User: The target is a bulb-type lectin domain-containing protein from Pezizomycotina.

Target sequence: MSTHNTLGNGEWLLVGHSLWSTDGSVEFKMQGDGKIAVYWGGQCRFQNTTQQRNDIKGIMMQEDGNLCLYDNQGSPVWHTDTAGDKGDSTVICAVQNDGNVVLYKGTPIWSSNTYKG

Starting minibinder: QKKEKSPVIPVPNLSEEDLELAKELGLKVVGTEHKELNGRTYRINILESVEPFSKEEAQEIFIFLIQQADKQQ

In silico complex, binder last:
């Protein structure tokens, strides 16, 4: 069974698309208003910014460990500021059943801090 | 020349059941670390592959193990 709860090394989440935790309770959404957000329990638990944009391509989980939001011209407009050495095959963004969205580079290096409870 | 080493895969929060799955995948525990993020402590098992894995295989294994650990919480 294929589950889209992760964004792997070099993969994009494009505007209008979501990742879902494996139990379906947590959504990480690349929204049409240009923001990323985490939802569970019917509530927004995290957004990267309060400003809306209409020129966003999507967010990319980069090989260097940085999760970067890009505009349609390829310019970064927001990121987790977790860039480091490239080439780590364990870089992923994971949407978890515990309510959190976590970047891993083998170990956790950033989270949305949206744990349930 | 064979200078390459088996891949080392740090994986947080594996249960004993998850470690048995890792063993079935050809991994063994070679260490343990603790990492703190956002005030929470993660127990990190350092896994070593018995056979070399490609970059893609290492990523797939890591994703699988993270998913298993998530289901145990």
């Amino acid at each position: 069974m294929s589950t889209h709860n992760t964004l792997g090394n070099g993969e994009w989440l494009l505007v209008g698309h979501s990742l879902w935790s494996t139990d379906g309770s947590v959504e990480f959404k690349m929204q049409g208003d240009g923001k990323i957000a985490v939802y569970w329990g019917g509530q927004c638990r995290f957004q990267n910014t309060t400003q809306q944009r209409n020129d966003i391509k999507g967010i990319m989980m980069q090989e260097d460990g940085n999760l970067c939001l890009y505009d349609n011209q390829g310019s970064p407009v927001w990121h987790t500021d977790t860039a480091g050495d490239k080439g780590d095959s364990t870089v992923i963004c994971a949407v978890q059943n515990d309510g959190n969205v976590v970047l891993y580079k083998g170990t956790p290096i950033w989270s949305s801090n949206t744990y349930k409870g | 020349q064979k200078k390459e080493k088996s891949p080392v895969i740090p994986v947080p929060n594996l249960s004993e059941e998850d470690l048995e799955l890792a063993k079935e995948l050809g991994l063994k525990v070679v260490g343990t670390e603790h990492k703190e993020l956002n005030g929470r402590t993660y127990r990190i098992n350092i896994l070593e592959s018995v056979e070399p894995f490609s970059k893609e295989e290492a990523q797939e294994i890591f994703i699988f193990l993270i998913q298993q650990a998530d289901k145990q919480q």

Every structure and binding outcome here is computed, not measured.

The first candidate is Leu37Met/Phe62Ser. The binder's Leu37, on strand 2, touches target Pro108, Ile109 and Trp110, while its Phe62, on helix 2, rests against target Thr90, Ile92, Tyr104 and Gly106. Is this a worse binder than the start?

Advisor: Yes, it is predicted to bind worse, with no reliable placement on the target. Serine probably leaves the aromatic ring's space empty, though either edit could be responsible. The start remains the parent sequence.

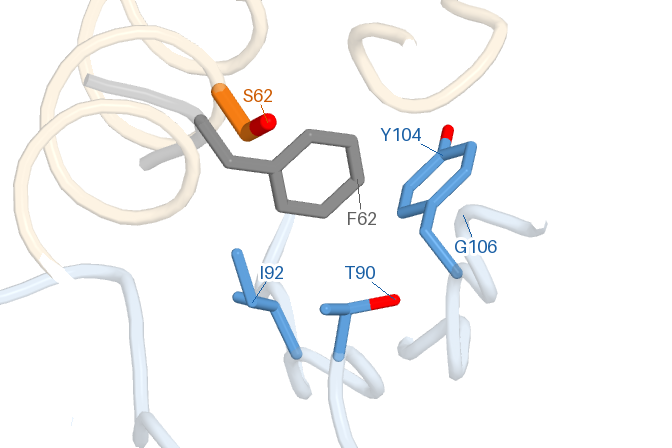
Phe62Ser beside target Thr90, Ile92, Tyr104 and Gly106, with the old side chain gray, the new one orange and target residues blue. Here and below, any dashes link polar atoms that lie close in one sampled model; the text follows the consensus of the predictions, so the two can differ.

User: Asp70, on helix 2, touches target Gln96 and hydrogen-bonds to Asn97; the binder's terminal Gln73 grazes target Asp98. With Asp70Ser/Gln73Tyr, does the binder hold on any differently?

Advisor: Yes, it is predicted to lose hold. Its position becomes uncertain, possibly because serine cannot reproduce aspartate's hydrogen bonds.

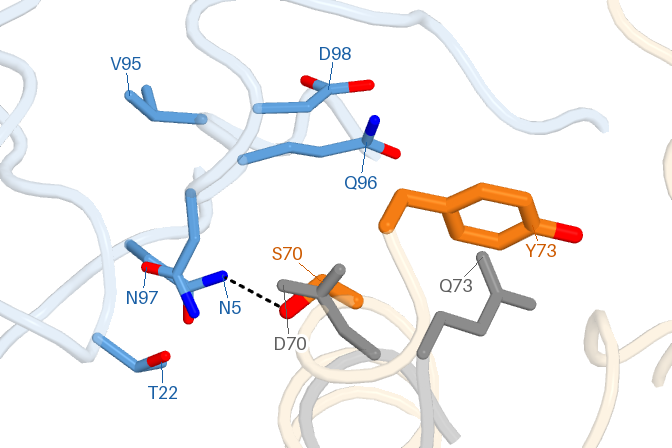
Asp70Ser/Gln73Tyr near target Gln96, Asn97 and Asp98.

User: How would binding shift with Ile44Phe/Gln59Met? Ile44, on strand 3, meets target Thr107, and Gln59, on helix 2, hydrogen-bonds to the target backbone at Ser89 and Val91.

Advisor: It is expected to weaken, and no convincing complex emerges. Methionine lacks the amide for those bonds, and phenylalanine may crowd its neighbors.

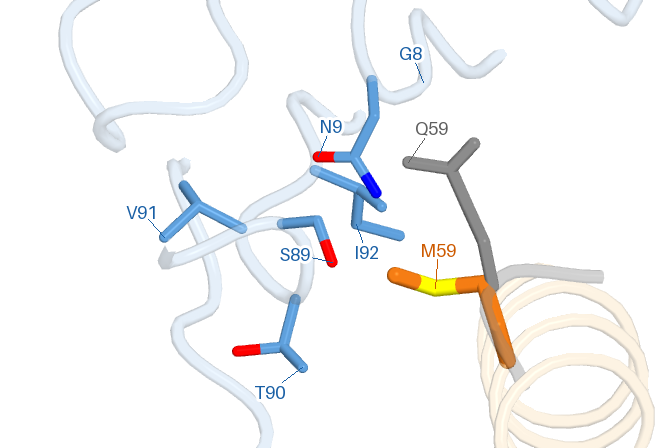
Gln59Met beside target Ser89, Thr90 and Val91.

User: Lys35, on strand 2, leans on target Thr107. Is Lys35Tyr likely to make the binder stickier?

Advisor: No, it is predicted to be less sticky, without a dependable bound arrangement. A rigid ring may fit poorly where flexible lysine lies.

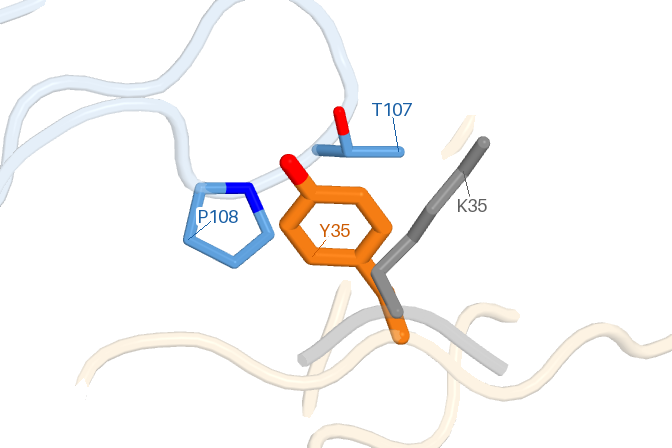
Lys35Tyr near target Thr107 and Pro108.

User: Val8, on strand 1, makes no lasting target contact. Is Val8Lys an upgrade?

Advisor: Yes, a predicted upgrade, and it enters the parent sequence. Lys8 also stays off the target, although the binder's Lys35 gains contact with target Pro108. Any benefit seems indirect.

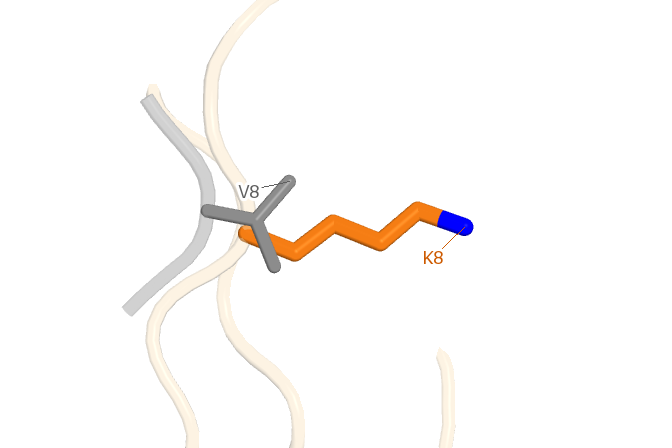
Val8Lys, with no target residue close enough to draw.

User: Next is Lys35Ile/Phe53Met. Lys35 now touches target Pro108 and hydrogen-bonds to its backbone; Phe53, in a binder loop, has no consistent target partner. Does this bind worse than the parent sequence?

Advisor: Yes, computed binding is worse. Ile35 touches target Thr107 instead, and Met53 remains unengaged. Losing the Pro108 contact may matter, but the edits are not separated.

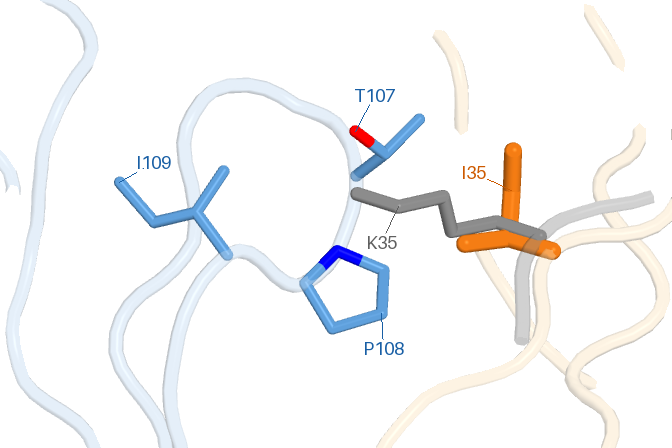
Lys35Ile beside target Thr107, Pro108 and Ile109.

User: On strand 3, Arg40 lies against target Tyr115, and Tyr42 against target Pro108. Does swapping in Arg40Met/Tyr42Met change the binder's hold?

Advisor: Yes, its predicted hold drops sharply, and it has no clear seat on the target. Methionines probably replace the flat guanidinium and aromatic groups poorly against these target rings.

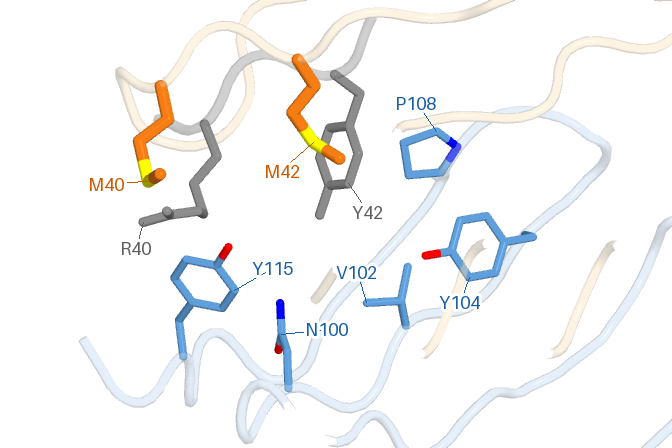
Arg40Met/Tyr42Met, laid onto the parent sequence's pose, near target Tyr104, Pro108 and Tyr115.

User: What happens to binding with Pro12Met/Ile44Asn? Pro12, on strand 1, contacts target Tyr104, and Ile44 still meets target Thr107.

Advisor: It is predicted to weaken greatly, leaving the new contacts uncertain. Losing proline's rigid fit against tyrosine could hurt, as could making position 44 polar.

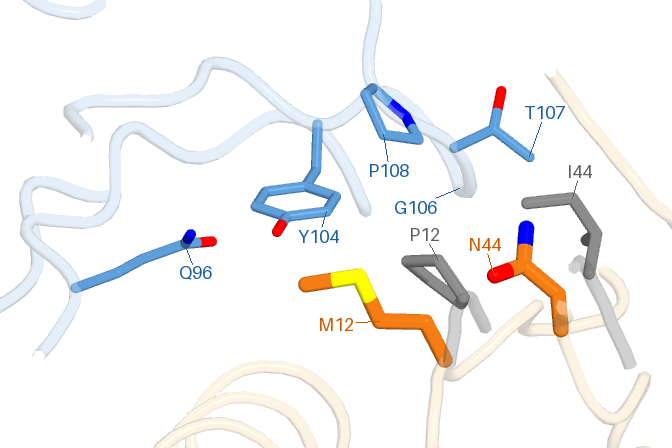
Pro12Met/Ile44Asn near target Tyr104 and Thr107.

User: Would Gln59Asn/Phe62Trp make the binder stickier? Gln59 bonds to target Ser89's backbone, and Phe62 covers target Thr90, Ile92, Tyr104 and Gly106.

Advisor: No, it is modelled as far less sticky, with no settled orientation. Both edits keep similar chemistry, so size may matter: asparagine is shorter and tryptophan bulkier.

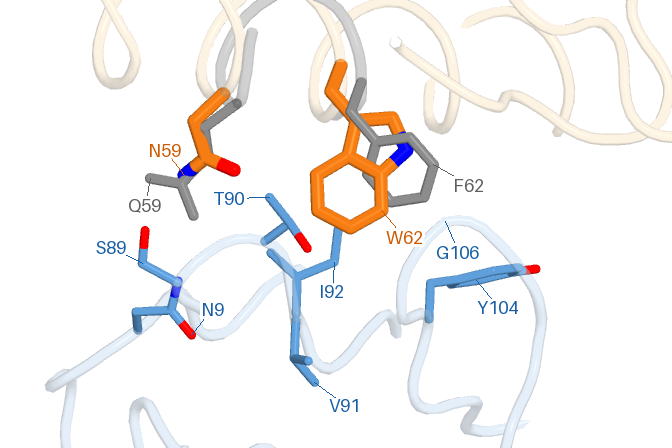
Gln59Asn/Phe62Trp among target Ser89, Ile92, Tyr104 and Gly106.

User: Is Tyr42Val/Asp70Arg an upgrade? Tyr42 touches target Pro108, while Asp70 bonds to target Asn97 close to negatively charged Asp98.

Advisor: No, a large predicted downgrade, without a trustworthy complex. Arginine should remove the charge repulsion, but losing aspartate's bonds or tyrosine's ring may cost more.

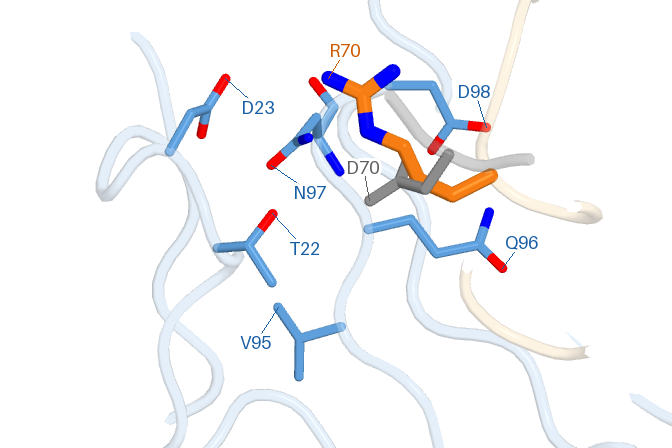
Asp70Arg, laid onto the parent sequence's pose, near target Gln96, Asn97 and Asp98.

User: Consider Pro7Ile/Lys35Thr. Pro7, on strand 1, has no regular target contact; Lys35 touches and hydrogen-bonds to target Pro108. Is the binder worse afterward?

Advisor: No, it is predicted to bind better, and both edits join the parent sequence. Thr35 keeps the Pro108 contact without the hydrogen bond, while Ile7 stays off the target. Compact threonine may suit this spot, though Ile7 could contribute indirectly.

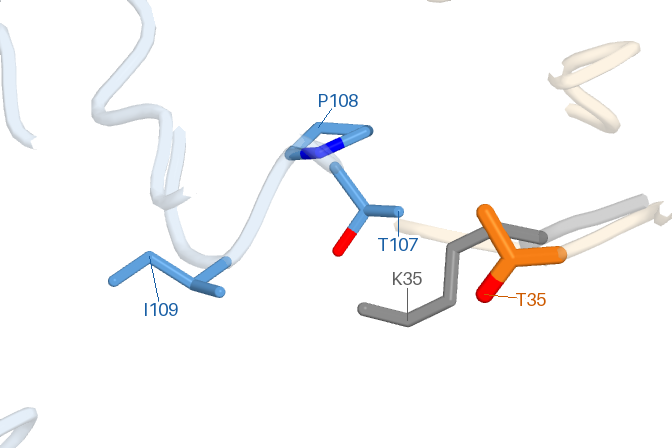
Lys35Thr beside target Thr107, Pro108 and Ile109.

User: Does Asp70Gly alone alter the hold? Asp70 still touches target Gln96 and bonds to both the backbone and side chain of Asn97.

Advisor: Yes, the binder is predicted to lose much of its hold and cannot be placed reliably. This isolates Asp70 as important, probably for its hydrogen bonds, although glycine may also loosen the helix.

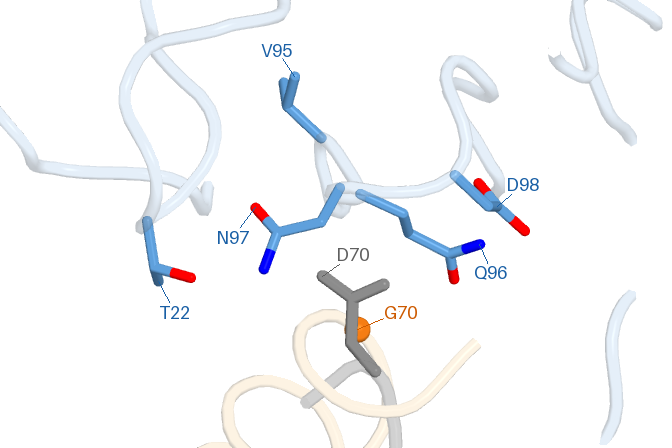
Asp70Gly near target Gln96, Asn97 and Asp98.

User: How would binding shift with Pro10Leu/Asp70Leu? Pro10, on strand 1, touches target Gly106, and Asp70 has those bonds to target Asn97.

Advisor: It is expected to weaken. Leu10 still touches target Gly106, while Leu70 meets target Ala94 and Gln96 without bonding to Asn97. Contacts rearrange elsewhere: the binder's Lys55 gains a bond to target Gly87, for example, but Gln59 loses its bond to target Val91 and Phe62 leaves target Tyr104. The gains apparently fail to cover the losses.

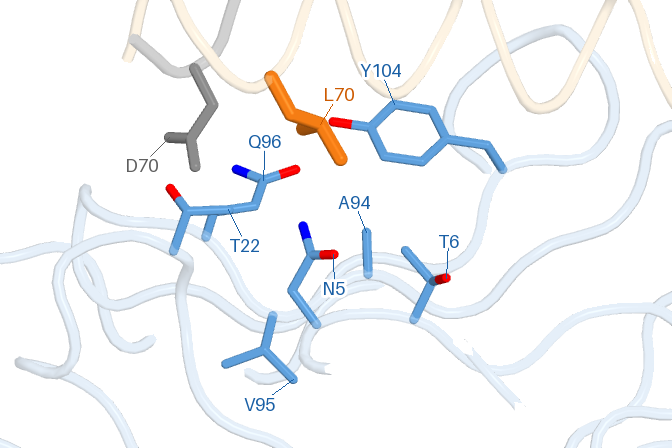
Asp70Leu near target Ala94, Gln96 and Tyr104.

User: Is Pro10Lys/Glu60Lys likely to be stickier? Pro10 meets target Gly106; Glu60, on helix 2, has no persistent target contact.

Advisor: Yes, it is predicted to be stickier and becomes the parent sequence. Lys10 reaches target Gly106 and Thr107, the binder's Ile9 picks up target Thr90, and Lys60 stays unengaged. Broader contact along strand 1 may explain the gain.

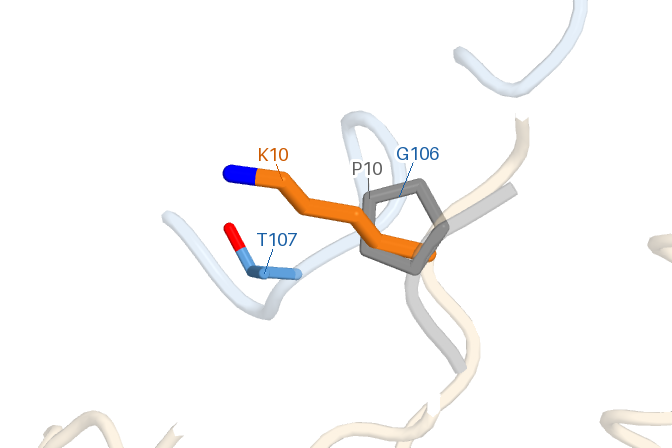
Pro10Lys beside target Gly106 and Thr107.

User: Is Lys60Glu, reverting that unengaged position, an upgrade?

Advisor: No, more of a predicted sidegrade, so the parent sequence keeps Lys60. Glutamate finds no target partner either, which points to Pro10Lys as the source of the preceding gain.

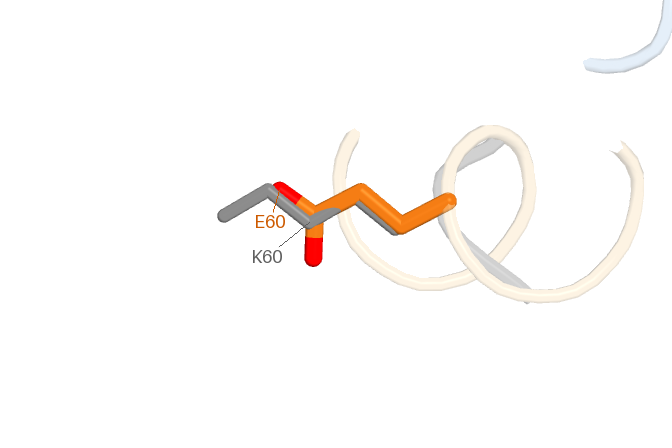
Lys60Glu, with no target residue near enough to show.

User: Asn38, in a binder loop, hydrogen-bonds to target Ser111 and touches Asn113. Lys55, on helix 2, meets target Ser89. Does Asn38Asp/Lys55Ile make a worse binder?

Advisor: Yes, predicted binding is far worse, with no well-defined placement. Aspartate adds charge and cannot donate a side-chain hydrogen bond, while isoleucine may suit the polar serine poorly; either could matter.

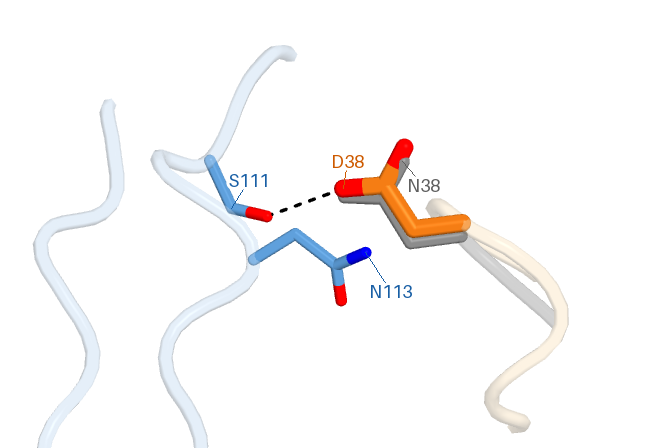
Asn38Asp beside target Ser111 and Asn113.

User: With Lys10Ile/Asn38Gly, does the hold change? Lys10 lies along target Gly106 and Thr107, and Asn38 engages target Ser111 and Asn113.

Advisor: Yes, the computed hold falls steeply, and the bound geometry is unresolved. Glycine removes the bonding amide, and branched isoleucine may fit worse than lysine, but neither effect is isolated.

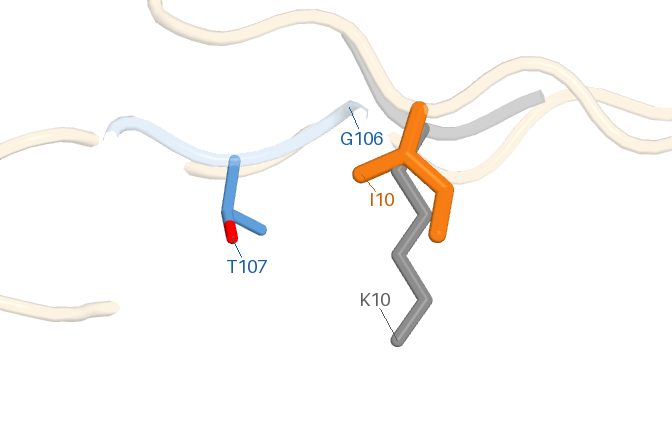
Lys10Ile near target Gly106 and Thr107.

User: Which candidate comes out best overall?

Advisor: The one carrying Pro7Ile/Val8Lys/Pro10Lys/Lys35Thr/Glu60Lys. It is predicted to bind far better than the start, with a confidently modelled interface.

Its sequence: QKKEKSIKIKVPNLSEEDLELAKELGLKVVGTEHTELNGRTYRINILESVEPFSKEEAQKIFIFLIQQADKQQ

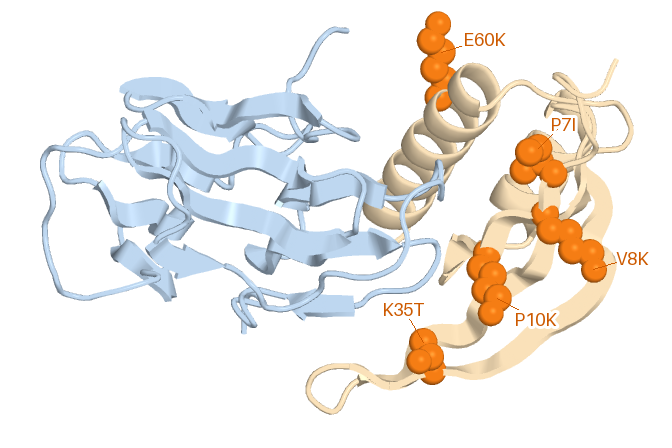
The whole complex, with the target pale blue, the binder pale orange and side chains differing from the start as orange spheres.

User: What does this target want from a binder?

Advisor: On binder helix 2, the predictions favor hydrophobic Phe62, Ile63 and Ile66 over the patch around target Ile92 and Tyr104. Polar side chains flank them: Gln59 bonds to the target backbone at Ser89 and Val91, Gln67 to target Asn5, and Asp70 to target Asn97.

Along the binder's strands and connecting loop, they favor Lys10 by target Gly106 and Thr107, Pro12 on target Tyr104, and Ile44 on target Thr107. Compact Thr35, aliphatic Leu37 and aromatic Tyr42 surround target Pro108, Asn38 offers an amide to target Ser111, and Arg40 meets target Tyr115. Lys8 is favored without direct contact.

They most directly disfavor tyrosine at binder position 35 and glycine at 70. Resizing Gln59 or Phe62, or replacing Asn38, Tyr42 or Ile44, also looks unfavorable, though that evidence comes only from paired edits.